Shaping a minibinder for a phasin protein

The target is a phasin protein from Bauldia litoralis: MEDIRSILDRYPQRELDIRRLATRSPVFRSVCGDYQQTVRALRYWEKMAAESASRVEDYTSFLKELETEILTTLNRSIANVVQTKPDEE

The starting design is an 88-residue minibinder: SEDEEAERELVAALEWFIELYREHEGYLREYQAALAAAGGDSERSEELRRQIRRTKKILKHVQKSIEQLRRLIREVRERIRRNRGRGQ

The predicted pose of the binder on its target:
Amino acid sequence: MEDIRSILDRYPQRELDIRRLATRSPVFRSVCGDYQQTVRALRYWEKMAAESASRVEDYTSFLKELETEILTTLNRSIANVVQTKPDEE
Amino acid sequence: SEDEEAERELVAALEWFIELYREHEGYLREYQAALAAAGGDSERSEELRRQIRRTKKILKHVQKSIEQLRRLIREVRERIRRNRGRGQ
């Protein structure tokens, strides 16, 4: 699960949901992997002094897009699980 | 030297971004082939279009990183050559 580490670190309260969905959905796992690769790219350019500002801005903005996709996917997955659970009192 | 170490570190980073680019080129081809093979399933086709769009954005960002690293490497190599040229 090395390809989901960055999003797990970002949202530790969602860890179980993230792990379960990444196991059963290759699409979700690919978004998490892209998030992680983007964090690594951002960290690289943050260390690269003043000549990196535009790359840092680009990757920062793209991380926000990926976070939105991940959270939207998680919320749809949770709604589906709730609908498939038996009604019990 | 400091410049020679910086050059090696820039080249290692460039190699990482090039590998990332190649990996996502492969994903893009896979998703495009799957979209072409999708037989009218509009939900699957829309999902594949989202994956294609995301992958294209990654390729664009990585391409910019590659271009900037190539420029930085040229600049460092030029500095190294200038510092060595007075002995020869």

Every structure and effect on binding here is a computer prediction, and none has been measured.

What does E9Q/A13G/L69I do to the binder? Its Glu9 has no steady contact, Ala13 rests on target Tyr44, and Leu69 on Tyr44 and Trp45. Predicted binding is stronger, making this the working design. Gln9 forms a backbone hydrogen bond with Tyr44, Ile69 keeps both aromatic partners, and Gly13 only grazes Tyr44, perhaps giving that ring room.

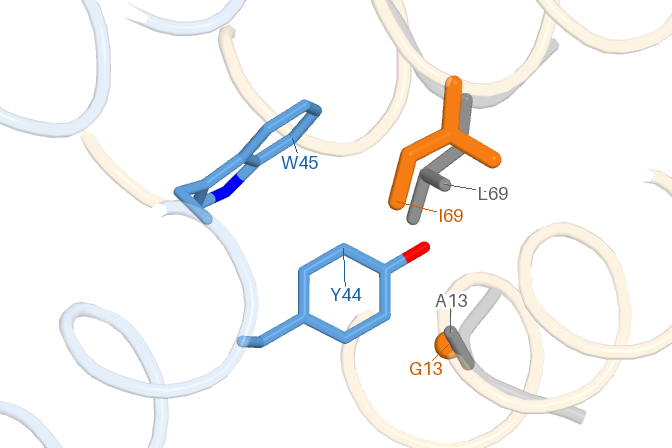
L69I and A13G beside target Tyr44 and Trp45, with old side chains gray, new ones orange and target residues blue. In every panel, a dashed line is a polar contact in that particular model; the text goes by what most predictions agree on, which may be fewer bonds.

How does Q9E/R54M/I58E/H61Y fare? Besides Gln9, it replaces Arg54, which forms salt bridges with target Asp34 and Glu69, hydrogen-bonds to Ser30 and touches Val31 and Leu66. Ile58 sits on target Asp34 and Phe62, and His61 on Tyr59 and Phe62. Predicted binding is much weaker, with no reliable placement of the binder. Removing a positive charge and adding a negative one beside Asp34 is a likely cause.

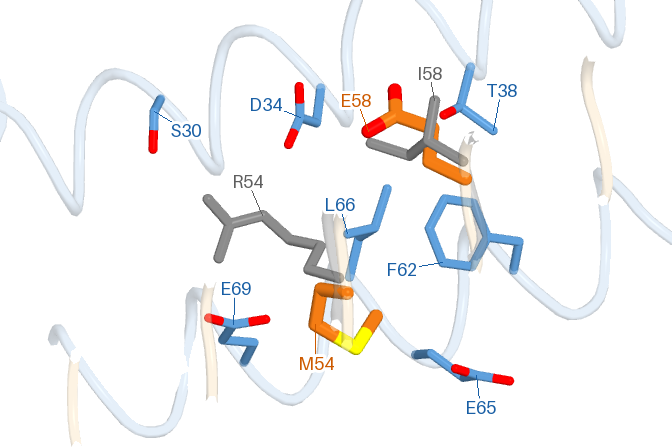
R54M and I58E overlaid on the working design's pose, near target Asp34, Phe62 and Glu69.

What about I58L/V76A/Q88N? Of these, only Ile58 steadily touches the target, at Asp34 and Phe62. The changes strengthen predicted binding and are kept. Leu58 rests on Phe62 alone, and binder Arg71 gains a salt bridge with target Glu51. Leucine may fit better, though no single change can take the credit.

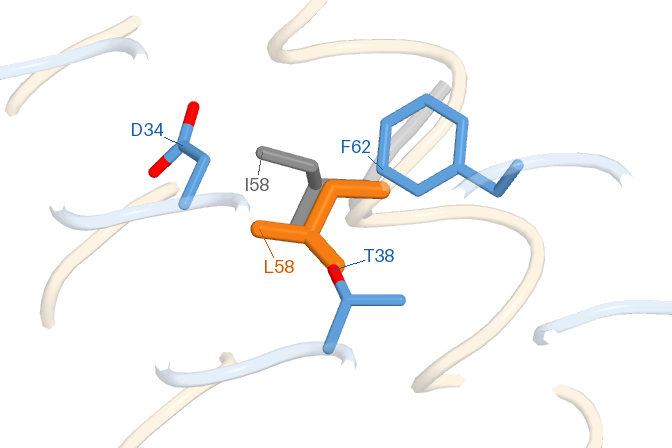
I58L beside target Asp34, Thr38 and Phe62.

Where does H24S/Q51D/R54K lead? His24 hydrogen-bonds to target Asp34, Gln51 leans on Val27, and Arg54 links Asp34 and Glu69. Predicted binding becomes much weaker, and the pose is uncertain. Lysine keeps the charge but lacks arginine's broad hydrogen-bonding head, while serine may fall short of Asp34 and aspartate brings negative charge toward an acidic patch.

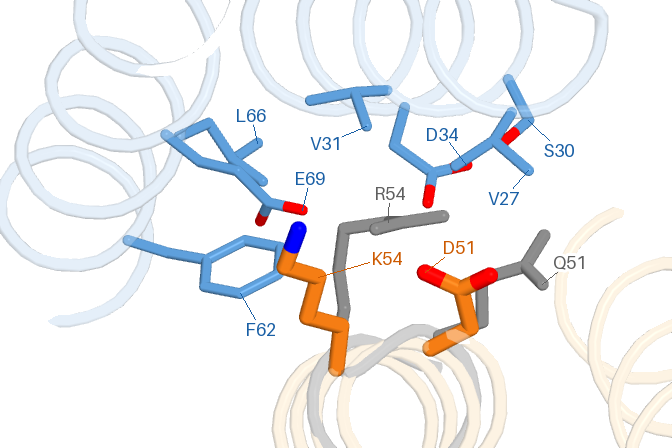
R54K and Q51D overlaid on the working design's pose, near target Val27, Asp34 and Glu69.

What happens with G13A/I69A/A76V? Gly13 skims target Tyr44, Ile69 lies against Tyr44 and Trp45, and Ala76 has no steady partner. The result is much weaker predicted binding. Ala13 presses on Tyr44 again, while Ala69 hardly reaches Trp45. Lost hydrophobic contact at 69 and crowding at 13 could both contribute.

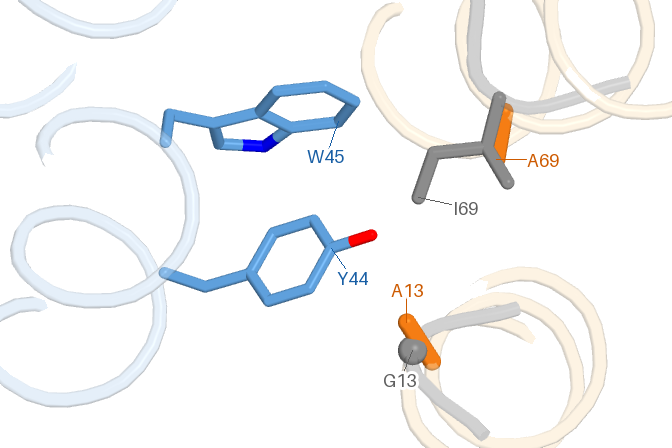
I69A and G13A beside target Tyr44 and Trp45.

How does L10Q/F17Y/E47M/L72M compare? Leu10 touches target Met48, Phe17 covers Ala41 and Tyr44, Glu47 meets Val27, and Leu72 meets Trp45. Predicted binding is much weaker here. Both methionines keep their predecessors' contacts, Gln10 leaves Met48, and Tyr17 adds hydrogen bonds to Trp45 and the Ala41 backbone. Those bonds may not repay the cost of burying a hydroxyl in a hydrophobic spot.

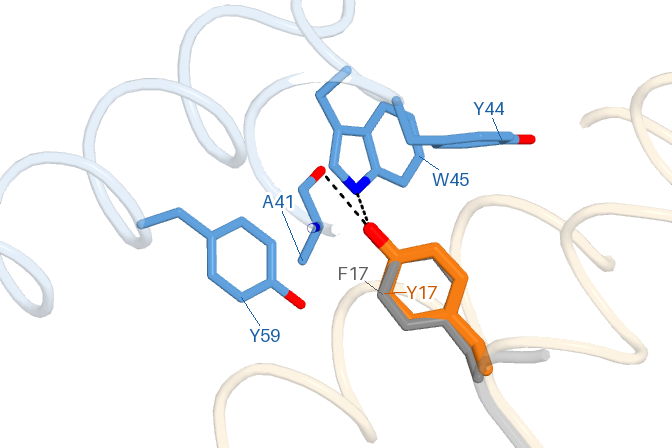
F17Y among target Ala41, Tyr44, Trp45 and Tyr59.

What comes of R50I/Q68N/R71E? Arg50 sits near the target's like-charged Arg76. Gln68 touches target Trp45 and hydrogen-bonds to Arg55 and the backbone of Glu51, which also pairs with binder Arg71. Predicted binding weakens. Ile50 brushes target Glu69, the shorter Asn68 loses the backbone bond, and Glu71 loses the salt bridge. Letting go of the Glu51 loop probably outweighs any relief from repulsion.

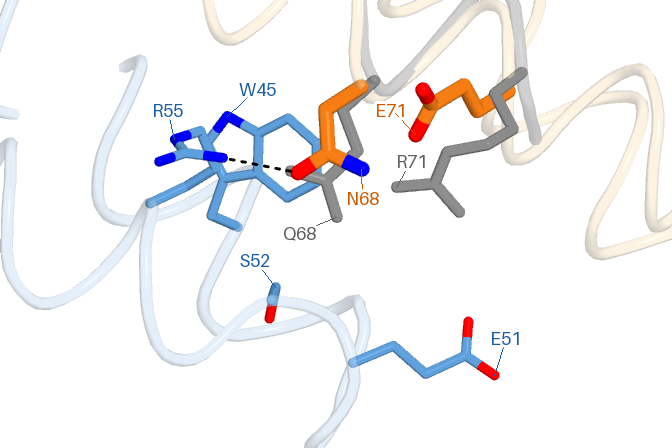
Q68N and R71E near target Trp45, Glu51 and Arg55.

And H24Y/Q51Y/R54I/L58I? His24 and Arg54 both hold target Asp34, Gln51 touches Val27, and Leu58 touches Phe62. This set gives weaker predicted binding. Tyr24 keeps the hydrogen bond, Tyr51 reaches Val27 and Val31, and Ile58 regains Asp34, but Ile54 merely rests against Glu69. Binder Arg50 now pairs with Glu69, which may partly cushion the loss of Arg54.

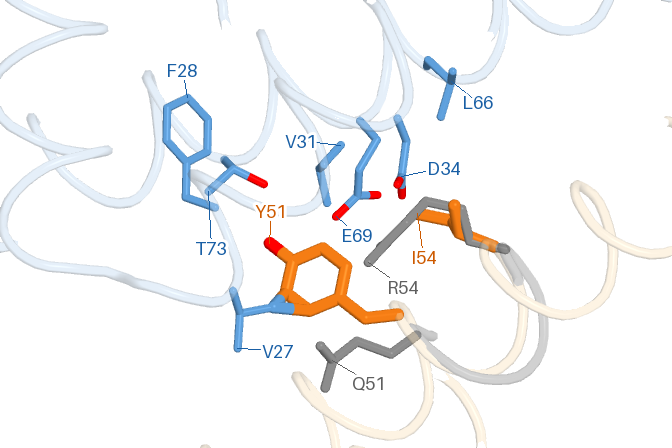
R54I and Q51Y near target Val27, Val31, Asp34 and Glu69.

What is the effect of A6L/L10S/I18T/R82E? Leu10 lies against target Met48, and the other three have no steady contacts. Predicted binding is stronger, and this becomes the working design. Leu6 reaches target Ala50, Ser10 only grazes Tyr44 and Met48, and binder Gln9 and Phe17 pick up Met48 and Trp45, respectively. Moving bulk from position 10 to 6 may let the helix settle against the target's loop.

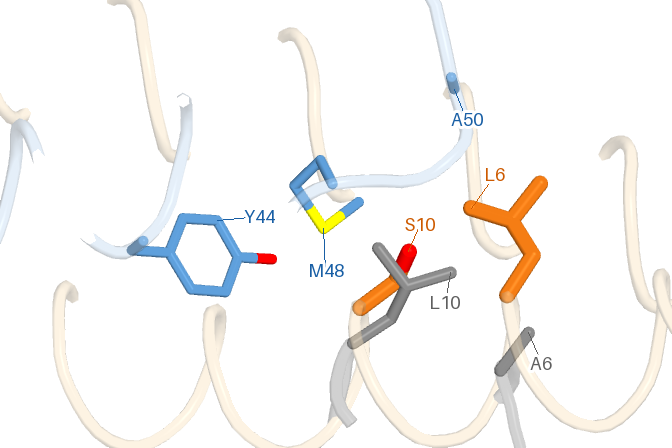
L10S and A6L near target Tyr44, Met48 and Ala50.

How does the interface respond to F17I/R54F/K64E/Q68H? Phe17 spans target Ala41, Tyr44 and Trp45, Arg54 holds its acidic pair, Lys64 touches Arg55, and Gln68 bonds to Glu51 and Arg55. Predicted binding turns much weaker. Ile17 keeps only Tyr44, Phe54 trades polar bonds for packing around Phe62 and Leu66, and His68 retains just Trp45. A new salt bridge from Glu64 to Arg55 apparently cannot compensate, and it puts Glu64 near the target's negative Asp58.

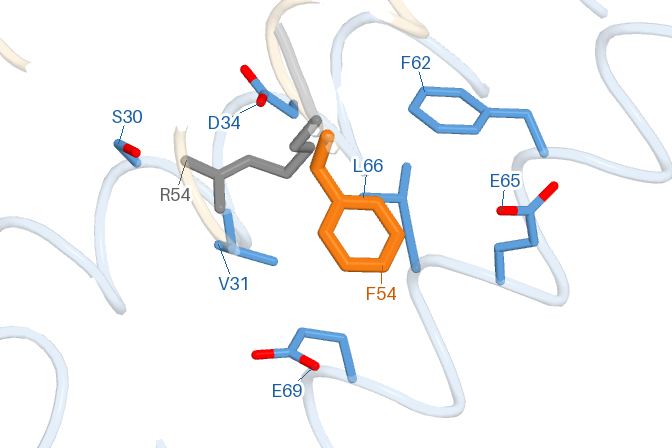
R54F among target Asp34, Phe62, Leu66 and Glu69.

What does G13N/F17Q/E47I bring? Gly13 grazes target Tyr44, Phe17 sits on Ala41, Tyr44 and Trp45, and Glu47 touches Val27. The outcome is much weaker predicted binding. Ile47 keeps Val27, but Gln17 makes only glancing contacts, Asn13 presses on Tyr44, and binder Gln9 loses its hold. A flexible amide is probably a poor substitute for a ring here.

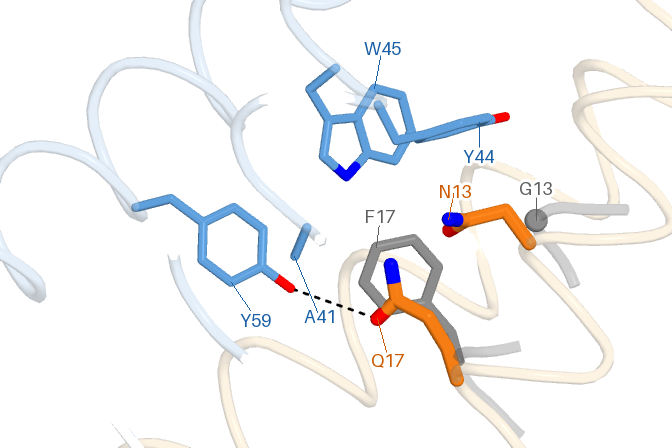
F17Q and G13N near target Ala41, Tyr44 and Trp45.

How does L20Y/Y27N/L72W turn out? Leu20 touches target Gln37, Leu72 touches Trp45 and Ala50, and binder Tyr27 has no steady partner. Again, predicted binding is much weaker. Tyr20 keeps Gln37, and Trp72 reaches Trp45, Met48 and Glu51 while leaving Ala50. The larger rings may fit awkwardly, but the contacts offer no clear explanation.

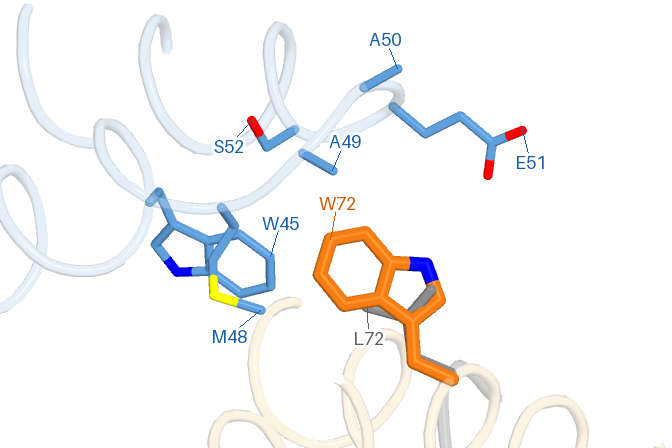
L72W beside target Trp45, Met48, Ala50 and Glu51.

What follows from Q9E/Y27K/R50Q? Gln9 contacts target Tyr44 and Met48, Tyr27 is free of the target, and Arg50 lies near its Arg76. Predicted binding is essentially unchanged, so the working design stays. Glu9 keeps the backbone bond but loses Met48, and Gln50 removes the like-charge pairing. These positions seem tolerant, unless their effects cancel.

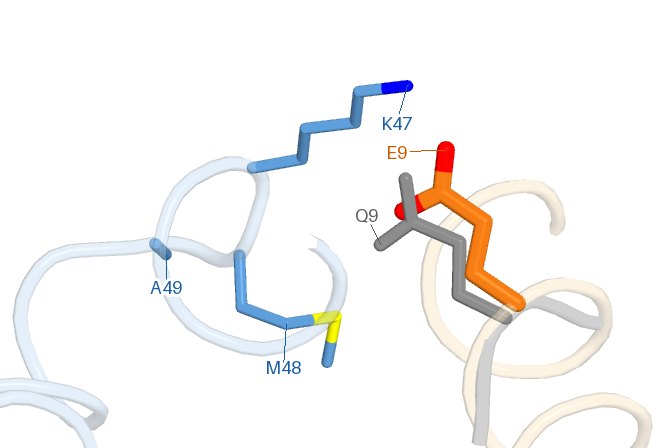
Q9E near target Lys47, Met48 and Ala49.

What of Q9E/G13A/H24Y? Gln9 and Gly13 flank target Tyr44, and His24 hydrogen-bonds to Asp34. This combination makes predicted binding much weaker. Tyr24 keeps its bond and packs against Asp34 and Gln37, while Ala13 meets Tyr44, Glu9 loses steady contact and binder Phe17 leaves Trp45. Since Glu9 was tolerated in the previous round, suspicion falls on the other two changes.

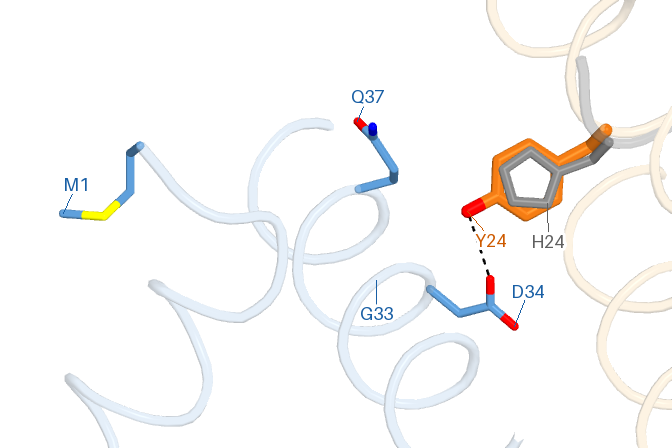
H24Y near target Gly33, Asp34 and Gln37.

How does L6I/R54Y/L58S play out? Leu6 touches target Ala50, Arg54 bridges Asp34 and Glu69, and Leu58 rests on Phe62. Predicted binding ends up much weaker. Ile6 loses its contact, Ser58 offers Phe62 a smaller surface, and Tyr54 lies against Leu66 and Glu69 without salt bridges. Binder Arg50 again pairs with Glu69, seemingly too little to offset these losses.

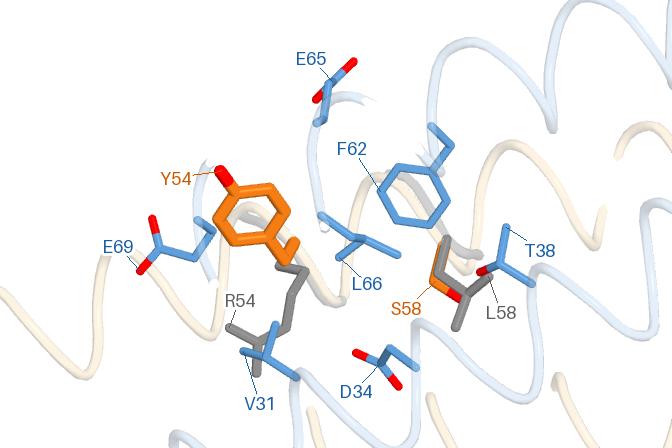
R54Y and L58S near target Asp34, Phe62, Leu66 and Glu69.

What does Q9E/H24Y/I69A do? Gln9 touches target Tyr44 and Met48, His24 bonds to Asp34, and Ile69 covers Tyr44 and Trp45. Predicted binding is weaker. Glu9 keeps its contacts and adds a salt bridge to target Lys47, Tyr24 holds Asp34, and Ala69 scarcely meets Trp45. The drop is smaller than with Q9E/G13A/H24Y, suggesting that, in this background, adding a methyl at 13 costs more than trimming 69.

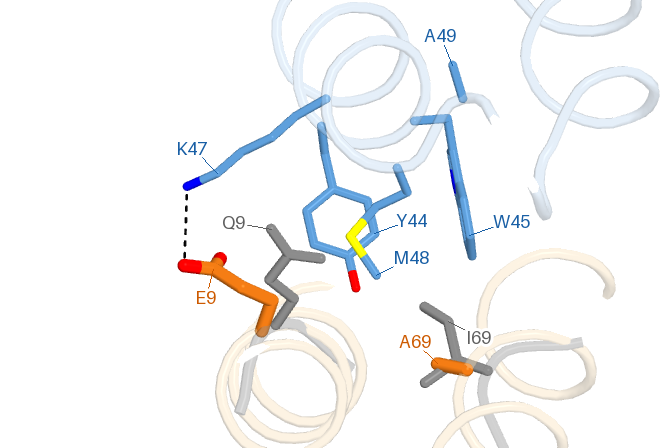
Q9E and I69A near target Tyr44, Trp45, Lys47 and Met48.

The best design overall comes from the A6L/L10S/I18T/R82E round and also carries E9Q/A13G/L69I and I58L/V76A/Q88N. Its interface is confidently modelled, and its predicted binding is much stronger than the starting design's.

Its sequence is: SEDEELERQSVAGLEWFTELYREHEGYLREYQAALAAAGGDSERSEELRRQIRRTKKLLKHVQKSIEQIRRLIREARERIRENRGRGN

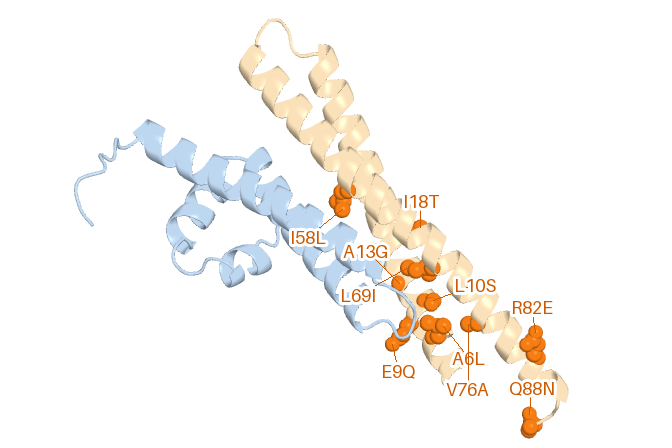
The final complex, with the target pale blue, the binder pale orange and side chains that differ from the start shown as orange spheres.

The predictions favor a binder that serves two patches, though every round combines changes and individual roles remain inferences. The target's acidic patch at Asp34 and Glu69 favors arginine at binder position 54, with His24 bonding to Asp34 and Leu58 against neighboring Phe62. Every variant replacing Arg54, even with lysine, has weaker predicted binding.

The target's aromatic patch at Tyr44 and Trp45 favors hydrophobic Phe17, Ile69 and Leu72, with room left by Gly13. Along the adjoining loop, the favored arrangement has Leu6 on target Ala50, a small Ser10 and a Gln68 long enough to reach the Glu51 backbone. Binder Trp16, Lys57 and Ser65 also contact the target but are never varied.

The predictions argue against acidic side chains near Asp34, a polar residue at 17, added bulk at 13 and alanine at 69. They also show that an extra hydrogen bond or salt bridge need not rescue a design whose other contacts suffer.